# Antibody replacements at an interface with molybdopterin-guanine dinucleotide biosynthesis protein B

The target was molybdopterin-guanine dinucleotide biosynthesis protein B from Paenibacillus. Its site consisted mostly of loops, with some helix and strand, and mixed hydrophobic side chains with several acidic ones.

Target sequence: MPTDINSHHSAHSQQQQTPFVFQIVGYKNSGKTTLLSQLTRQLKQAGYSVGTAKHDAHEFTMDTPGTDTWQHQEAGADITAISSASRSAIISNRTEPLTALISYMQHVDFVLVEGFKQEYHPKLVLLRNPSDETLLQLSNIVMIASWDSFDIPIHHASPTFGVSDTDAIYNHLLTLHPFPPK

Starting antibody Fv: VH: QVQLVQSGAEVKKPGASVKVSCRASGYTFTNLDISWVRQAPGQGLEWMGWIFSFVDESDYSQKLQGRVTMTTDTSTNTVYMELRTLQSDDTAVYYCARLLLSYDSSGTYTGKYVWGQGTTVTVSS VL: DVVMTQSPLSLPVTLGQPASISCRSSQSLLTSSGNSYLNWFQQGPGQSPRRLIYKASNRDSGVPDRFSGSGSGTDFTLKISRVEAEDVGVYYCMQSLELLHTFGGGTKVEIK

The two are predicted to dock like this:
Amino acid sequence: MPTDINSHHSAHSQQQQTPFVFQIVGYKNSGKTTLLSQLTRQLKQAGYSVGTAKHDAHEFTMDTPGTDTWQHQEAGADITAISSASRSAIISNRTEPLTALISYMQHVDFVLVEGFKQEYHPKLVLLRNPSDETLLQLSNIVMIASWDSFDIPIHHASPTFGVSDTDAIYNHLLTLHPFPPK
Amino acid sequence: QVQLVQSGAEVKKPGASVKVSCRASGYTFTNLDISWVRQAPGQGLEWMGWIFSFVDESDYSQKLQGRVTMTTDTSTNTVYMELRTLQSDDTAVYYCARLLLSYDSSGTYTGKYVWGQGTTVTVSS
Amino acid sequence: DVVMTQSPLSLPVTLGQPASISCRSSQSLLTSSGNSYLNWFQQGPGQSPRRLIYKASNRDSGVPDRFSGSGSGTDFTLKISRVEAEDVGVYYCMQSLELLHTFGGGTKVEIK
């Protein structure tokens, strides 16, 4: 349990650690993964810990056919866990809501979420095409990132950035939940 | 003053290829999102395609699929458009263009559509 | 592809008089947000194109107020309230609803 021993320099800080959950939403090919990855790199470079979650509308594969854990899954295991010297993974054969996924990541500073459009966390909306404007009806929009090659001047209460203005997007993200510099 | 500055005029024979450059100047981009449009003599404007370096993606008009490639060089802030297997009806002025989105601190739109000066490509035997 | 049809193809005008150019789209350019993604460009002789109007009716920065755009969905109009000598050139509509944009055939405006 890292919460009680590893935080001796501030034993109380573990009870105060609540991740800032931030969604990046957009339609297919809008740049969600590219932006999430860029923000993750910037947060890591600044010394923050980062969790990620993604909604996938299709079946996904995260295991390799023929491995021991793949064979456990083929035998009907409902949950399979693996641990090595440097990594661990858990595969669960049930749908889980975003709140449950976040509960596995309570010890990180940020949780960046790709998708889950109907959830109520602070979110950045990516606009690539004019039809994407329907996404402006979503709740709790705190940033809009627009593709530079399309004519989408946005009248919205939230600040709008060019999708390529990654430093400006990052800096604004940090203003949304003040964290101590690392 | 944001500018798109294109490479100079080219004369080519049928079957050759041409590579036109488009350099962004006047500010530093973190991406090179550029569209290409051409205009044959006495004709209207034809949209060729775009490149979005943010996601390393390009998409071309169906007419040009297989003959056109767009690439970037971020170290020089330059986009290239290469058109292969040239034919006489590829004779045209080739433009690069970009919508520059800009918002002031109040959220007021101040951007504009920026065009390069054009590059004349002549395809003749 | 979205087909853009302009009329007239040639528009001789008298200085100081109004001019009107029509553009029709093969499909609606209107989104659920109420915006129609139709642009107007002007190209003077020997010059690069310049955008005049975006989203059907919004003038771009630096465009004189004698230019106005109207219309929605499939039918659009560019008006010049009083034509000046500098307005000579070819005018193009362009749809930007689809990722691969398409232009109208152009309208040549010239002083008669």

All structures and outcomes came from computational prediction, and none was measured. Numbering runs sequentially along each chain, and residues without a heavy-chain or light-chain label belong to the target. Each variant was compared with its parent, the best design up to that point.

## 1. Heavy-chain F54L and light-chain Y54F

With heavy-chain F54L and light-chain Y54F, predicted recognition of the target was poorer than in the parent. The CDR-H2 phenylalanine had rested against T34, L35 and V163, and the framework tyrosine against P153. The variant could not be placed reliably, so neither replacement could be singled out.

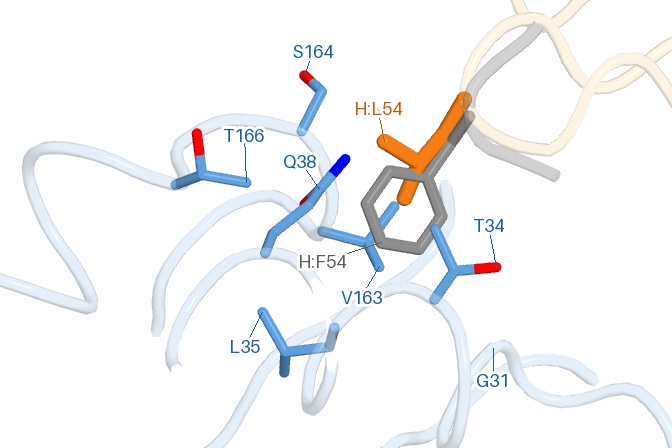
Heavy-chain F54L, old side chain gray and new orange, near target T34, L35 and V163 in blue. These views use one predicted model apiece and draw its polar contacts as dashes; some don't hold up in repeat predictions, and the text doesn't count them.

## 2. Heavy-chain G111R

The heavy-chain G111R variant gained predicted affinity. Where the CDR-H3 glycine had made no consistent contact, arginine formed a salt bridge with D148, lay against D151, and hydrogen-bonded to S146 and the backbones of S146 and F150. A long cation probably suited this acidic loop, outweighing packing lost by heavy-chain L101 and heavy-chain Y103. The replacement was kept.

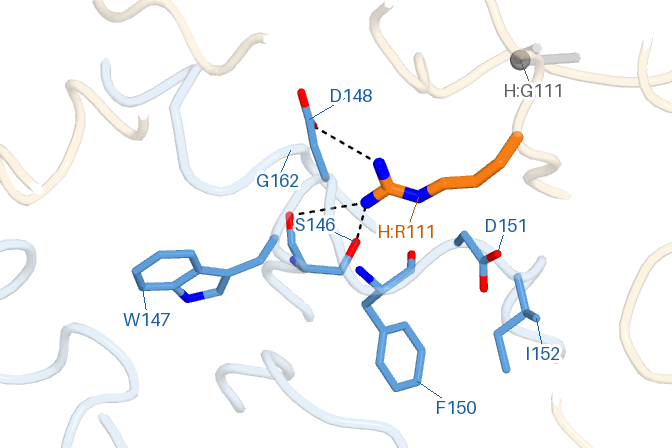
Heavy-chain G111R with target S146, D148, F150 and D151.

## 3. Heavy-chain F54L

The variant with heavy-chain F54L alone was predicted to be a weaker binder than the parent. Leucine retained T34, V163 and T166 and added S164, but lost L35 and W147. The pose shifted, and the salt bridge from heavy-chain R98 to D148 disappeared. The larger aromatic ring presumably filled this hydrophobic patch better.

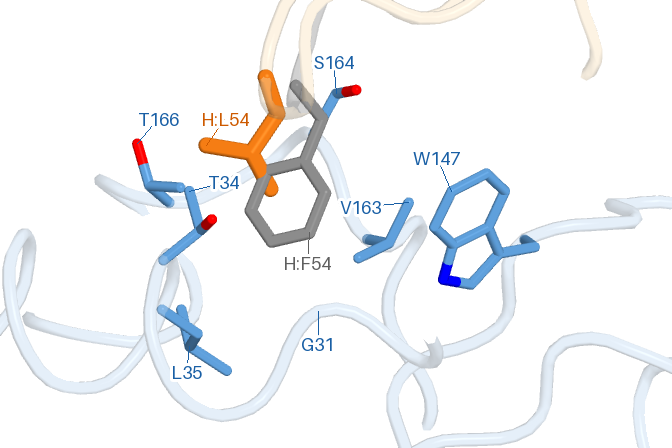
Heavy-chain F54L with target T34, L35, W147 and V163.

## 4. Heavy-chain L101D and heavy-chain T110V

Together, heavy-chain L101D and heavy-chain T110V appeared to compromise modelled binding. In CDR-H3, leucine had covered T160 and F161, whereas aspartate only grazed the surface, and valine lost threonine's contact with P153. A carboxylate may have suited that nonpolar strand surface poorly, though the two effects were not separated.

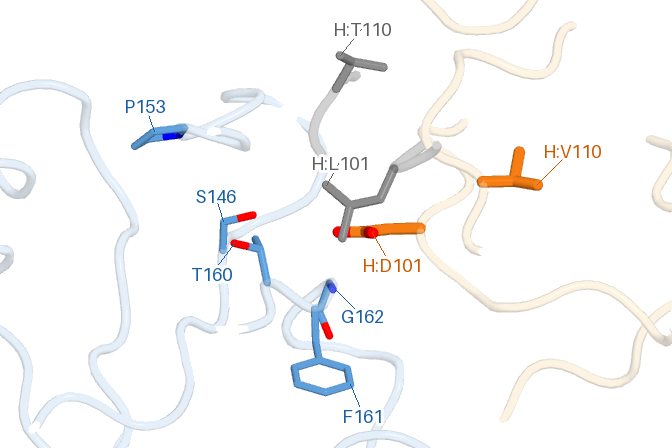
Heavy-chain L101D and heavy-chain T110V with target P153, T160 and F161.

## 5. Heavy-chain V55K and light-chain K55D

The pairing of heavy-chain V55K and light-chain K55D was classed as affinity-enhancing in the prediction. The new CDR-H2 lysine kept valine's contacts with T34 and W147, despite approaching positively charged R128. In CDR-L2, aspartate exchanged an E133 salt bridge and I152 packing for P153 packing and a hydrogen bond to H155. The pose also moved, leaving the credit unassigned. Both replacements were carried forward.

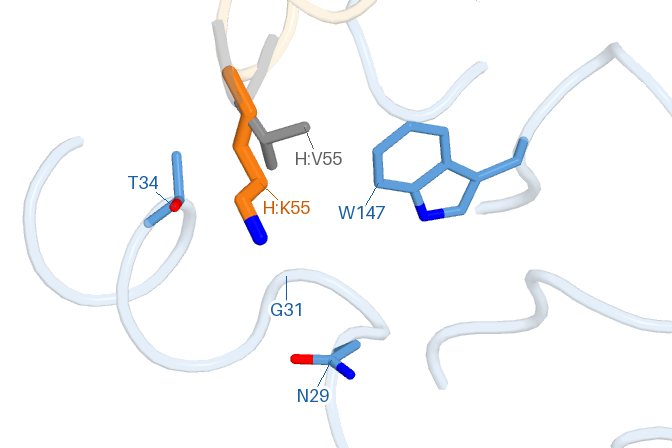
Heavy-chain V55K with target T34 and W147.

## 6. Heavy-chain F52E and light-chain N35L

If the binder took on heavy-chain F52E and light-chain N35L, its engagement was expected to be severely impaired. The phenylalanine had lain across W147, D148 and S149, while the asparagine had hydrogen-bonded to E133, H155 and the P153 backbone. No dependable pose emerged, but repulsion from D148 and the loss of polar bonds were both plausible causes.

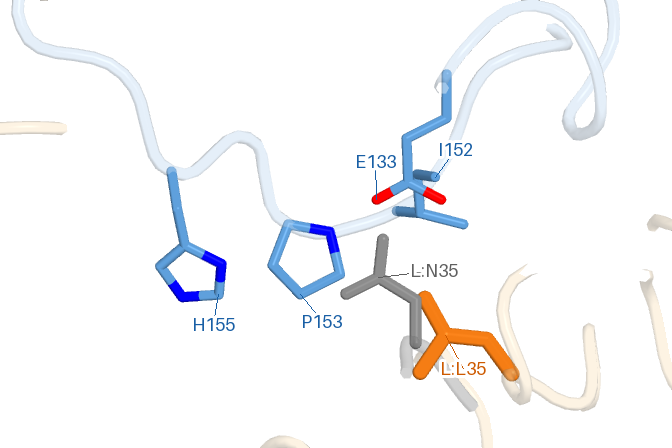
Light-chain N35L with target E133, P153 and H155.

## 7. Light-chain S32N

In the light-chain S32N variant, computed recognition was about equal to the parent's. This CDR-L1 serine had only brushed T134, and asparagine found no lasting partner, suggesting a peripheral position. Serine stayed.

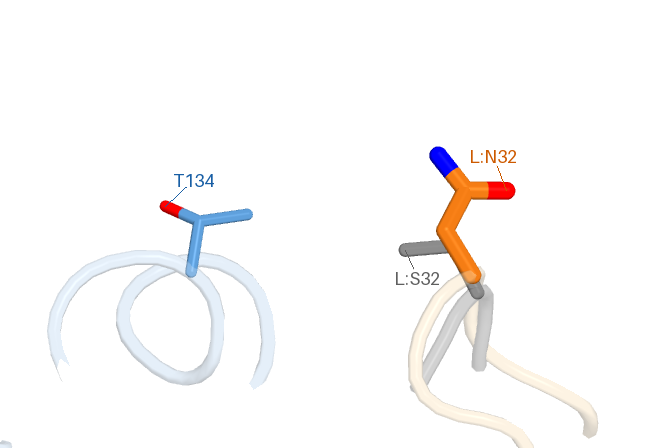
Light-chain S32N with target T134.

## 8. Heavy-chain W50Y and light-chain Y37W

The variant carrying heavy-chain W50Y and light-chain Y37W lost a great deal of predicted affinity. The heavy-chain position no longer reached S149. The light-chain tryptophan still met P130 and P153, but gave up I152 and E133, including tyrosine's hydrogen bond to that glutamate. Either loss could have mattered, although both residues remained aromatic.

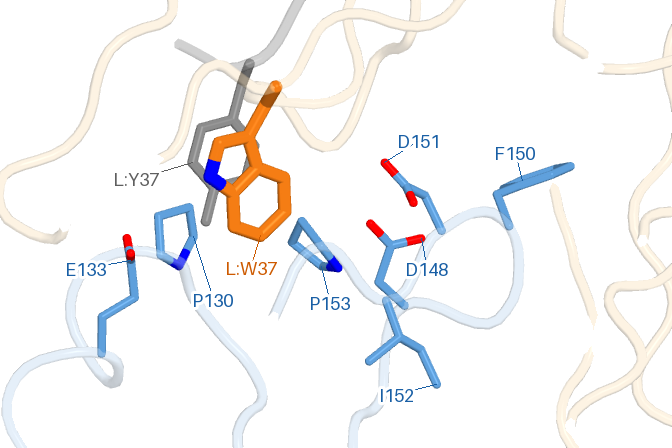
Light-chain Y37W with target P130, E133, I152 and P153.

## 9. Heavy-chain R111Y

The heavy-chain R111Y variant was modelled as a far weaker binder. In the parent, arginine paired with D151 and hydrogen-bonded to the I152 backbone. The variant's pose was uncertain, but since arginine had also beaten glycine, charge and hydrogen-bond donors seemed more important here than bulk.

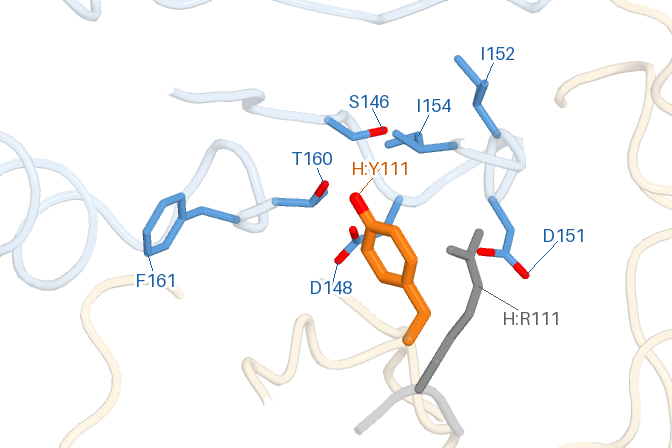
Heavy-chain R111Y, superposed on the parent's pose, with target D148, D151 and I152.

## 10. Light-chain D55K

The reversion light-chain D55K appeared to weaken predicted binding. Lysine touched D151 but lost aspartate's P153 contact and H155 hydrogen bond. This isolated one half of variant 5 and supported aspartate in this background, leaving the value of heavy-chain K55 unknown.

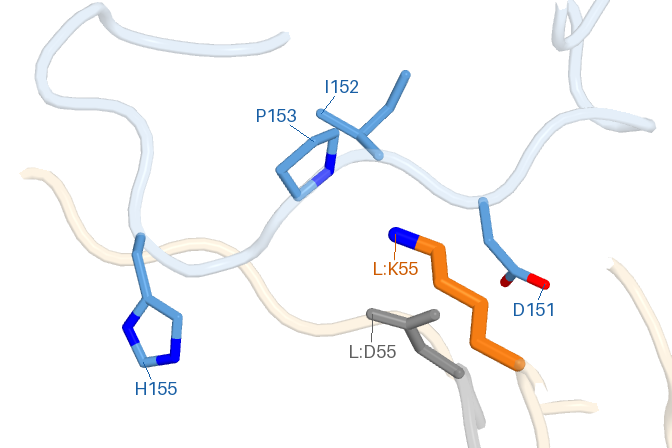
Light-chain D55K with target D151, P153 and H155.

## 11. Heavy-chain R111N and light-chain T31E

Heavy-chain R111N with light-chain T31E was computed to be strongly affinity-reducing. No trustworthy pose was available. Asparagine could not replace arginine's salt bridge with D151, and glutamate put a negative charge where threonine had hydrogen-bonded to E133, so either may have been responsible.

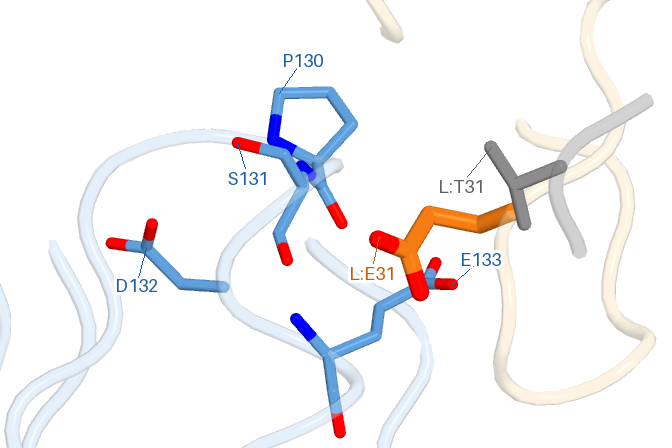
Light-chain T31E, superposed on the parent's pose, with target P130, D132 and E133.

## 12. Heavy-chain N31H

With heavy-chain N31H, engagement was expected to be roughly preserved. The CDR-H1 histidine stayed against S164 and added a backbone hydrogen bond there, but lost asparagine's bond to D165. Heavy-chain Y27 picked up D165, perhaps compensating. The replacement was not kept.

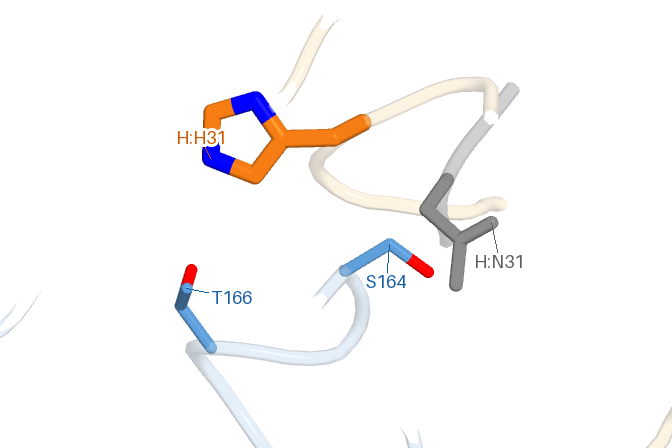
Heavy-chain N31H, with the parent superposed on the new pose, near target S164 and T166.

## 13. Light-chain H101R

In the light-chain H101R variant, predicted recognition improved over the parent. The CDR-L3 arginine preserved histidine's hydrogen bond to the S149 backbone and added a salt bridge with D151. The acidic loop apparently had room for another cation, and this variant became the parent.

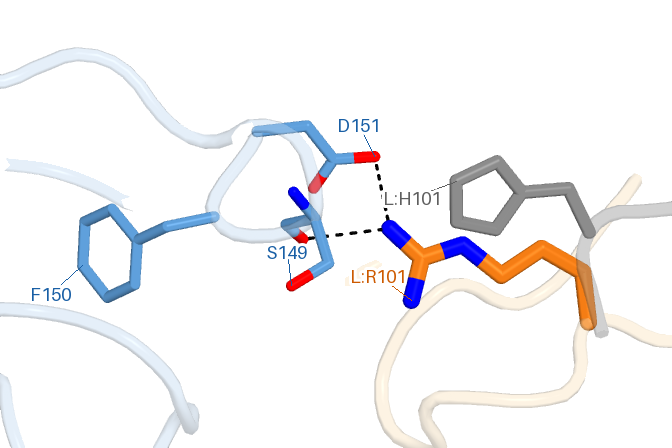
Light-chain H101R with target S149, F150 and D151.

## 14. Heavy-chain D59E

The heavy-chain D59E variant lost computed affinity. The CDR-H2 aspartate had formed a salt bridge with R128, which glutamate scarcely contacted, and heavy-chain R98 also lost its bridge to D148. With charge unchanged, the extra methylene probably spoiled the geometry.

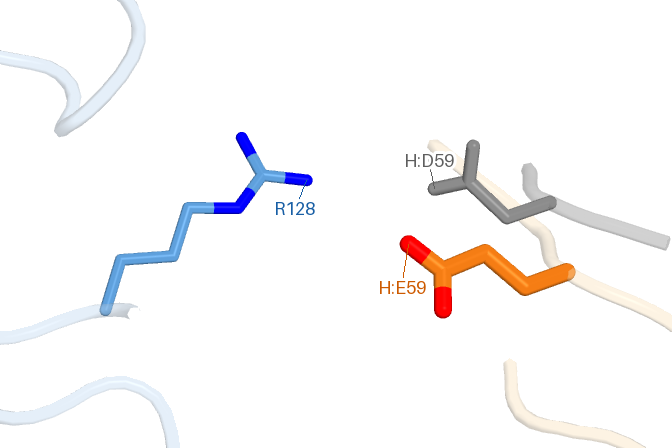
Heavy-chain D59E with target R128.

## 15. Heavy-chain Y113F

The heavy-chain Y113F variant was predicted to bind far more weakly than the parent. Both rings only skimmed D151, so direct contacts did not explain the drop. Heavy-chain T108 lost P153 and H155, hinting that the hydroxyl helped shape CDR-H3.

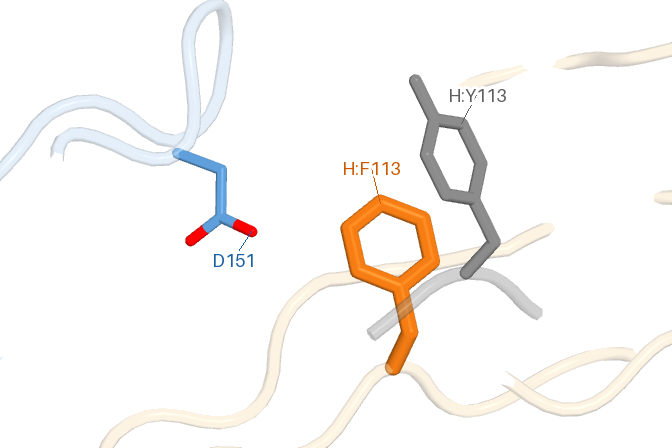
Heavy-chain Y113F with target D151.

## 16. Heavy-chain L101K

Heavy-chain L101K appeared to compromise predicted binding. Lysine lost F161 and kept only a glancing contact with T160. Taken with the aspartate in variant 4, this suggested a preference for nonpolar packing over either charge.

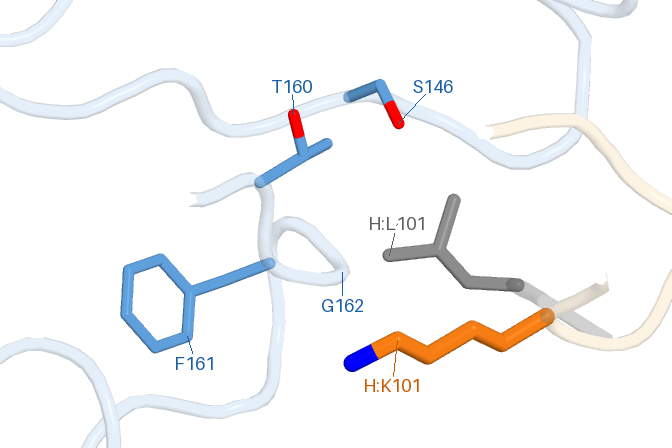
Heavy-chain L101K with target T160 and F161.

## 17. Heavy-chain Y109W

If the binder took on heavy-chain Y109W, its engagement was expected to be greatly impaired. Tryptophan kept T160 but lost P159 and the backbone hydrogen bond with I154, while heavy-chain L101 came away from T160 and F161. The bulkier ring may have displaced CDR-H3.

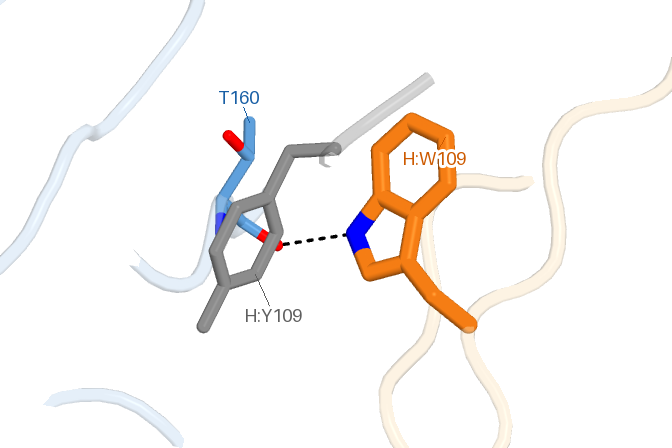
Heavy-chain Y109W, with the parent superposed on the new pose, near target T160.

## The final design and what the target favored

Variant 13 was the best design, with a confidently modelled interface and far better predicted binding than the start. It carried heavy-chain V55K, heavy-chain G111R, light-chain K55D and light-chain H101R.

Final sequence: VH: QVQLVQSGAEVKKPGASVKVSCRASGYTFTNLDISWVRQAPGQGLEWMGWIFSFKDESDYSQKLQGRVTMTTDTSTNTVYMELRTLQSDDTAVYYCARLLLSYDSSGTYTRKYVWGQGTTVTVSS VL: DVVMTQSPLSLPVTLGQPASISCRSSQSLLTSSGNSYLNWFQQGPGQSPRRLIYDASNRDSGVPDRFSGSGSGTDFTLKISRVEAEDVGVYYCMQSLELLRTFGGGTKVEIK

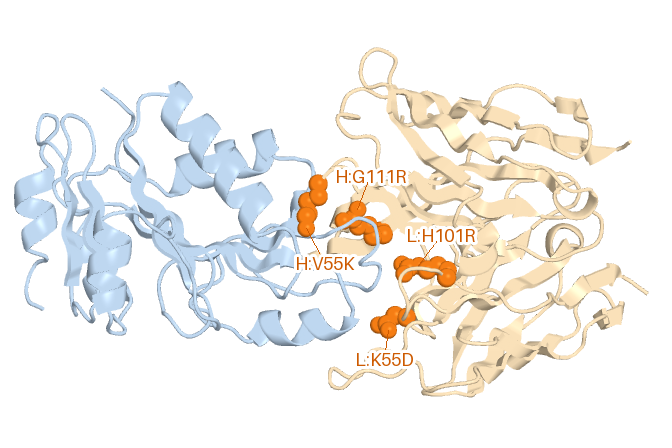
The final complex, target pale blue and binder pale orange, with side chains that differ from the start as orange spheres.

The predictions favored arginines facing the acidic loop, with heavy-chain R111 at D148 and light-chain R101 at D151. Around them, they favored aromatic heavy-chain F54 against L35 and W147, nonpolar heavy-chain L101 over T160 and F161, and heavy-chain Y109 beside P159. Short carboxylates were preferred at heavy-chain D59, opposite R128, and light-chain D55, near P153. Light-chain T31, light-chain N35 and light-chain Y37 supplied hydrogen bonds to E133, and heavy-chain W50 and heavy-chain F52 covered S149, though these five were changed only in pairs.

The predictions argued against charges on the nonpolar strand contact, against removing partners of the target's acids, and against assuming that a conservative replacement was safe, even at a position as lightly engaged as heavy-chain Y113.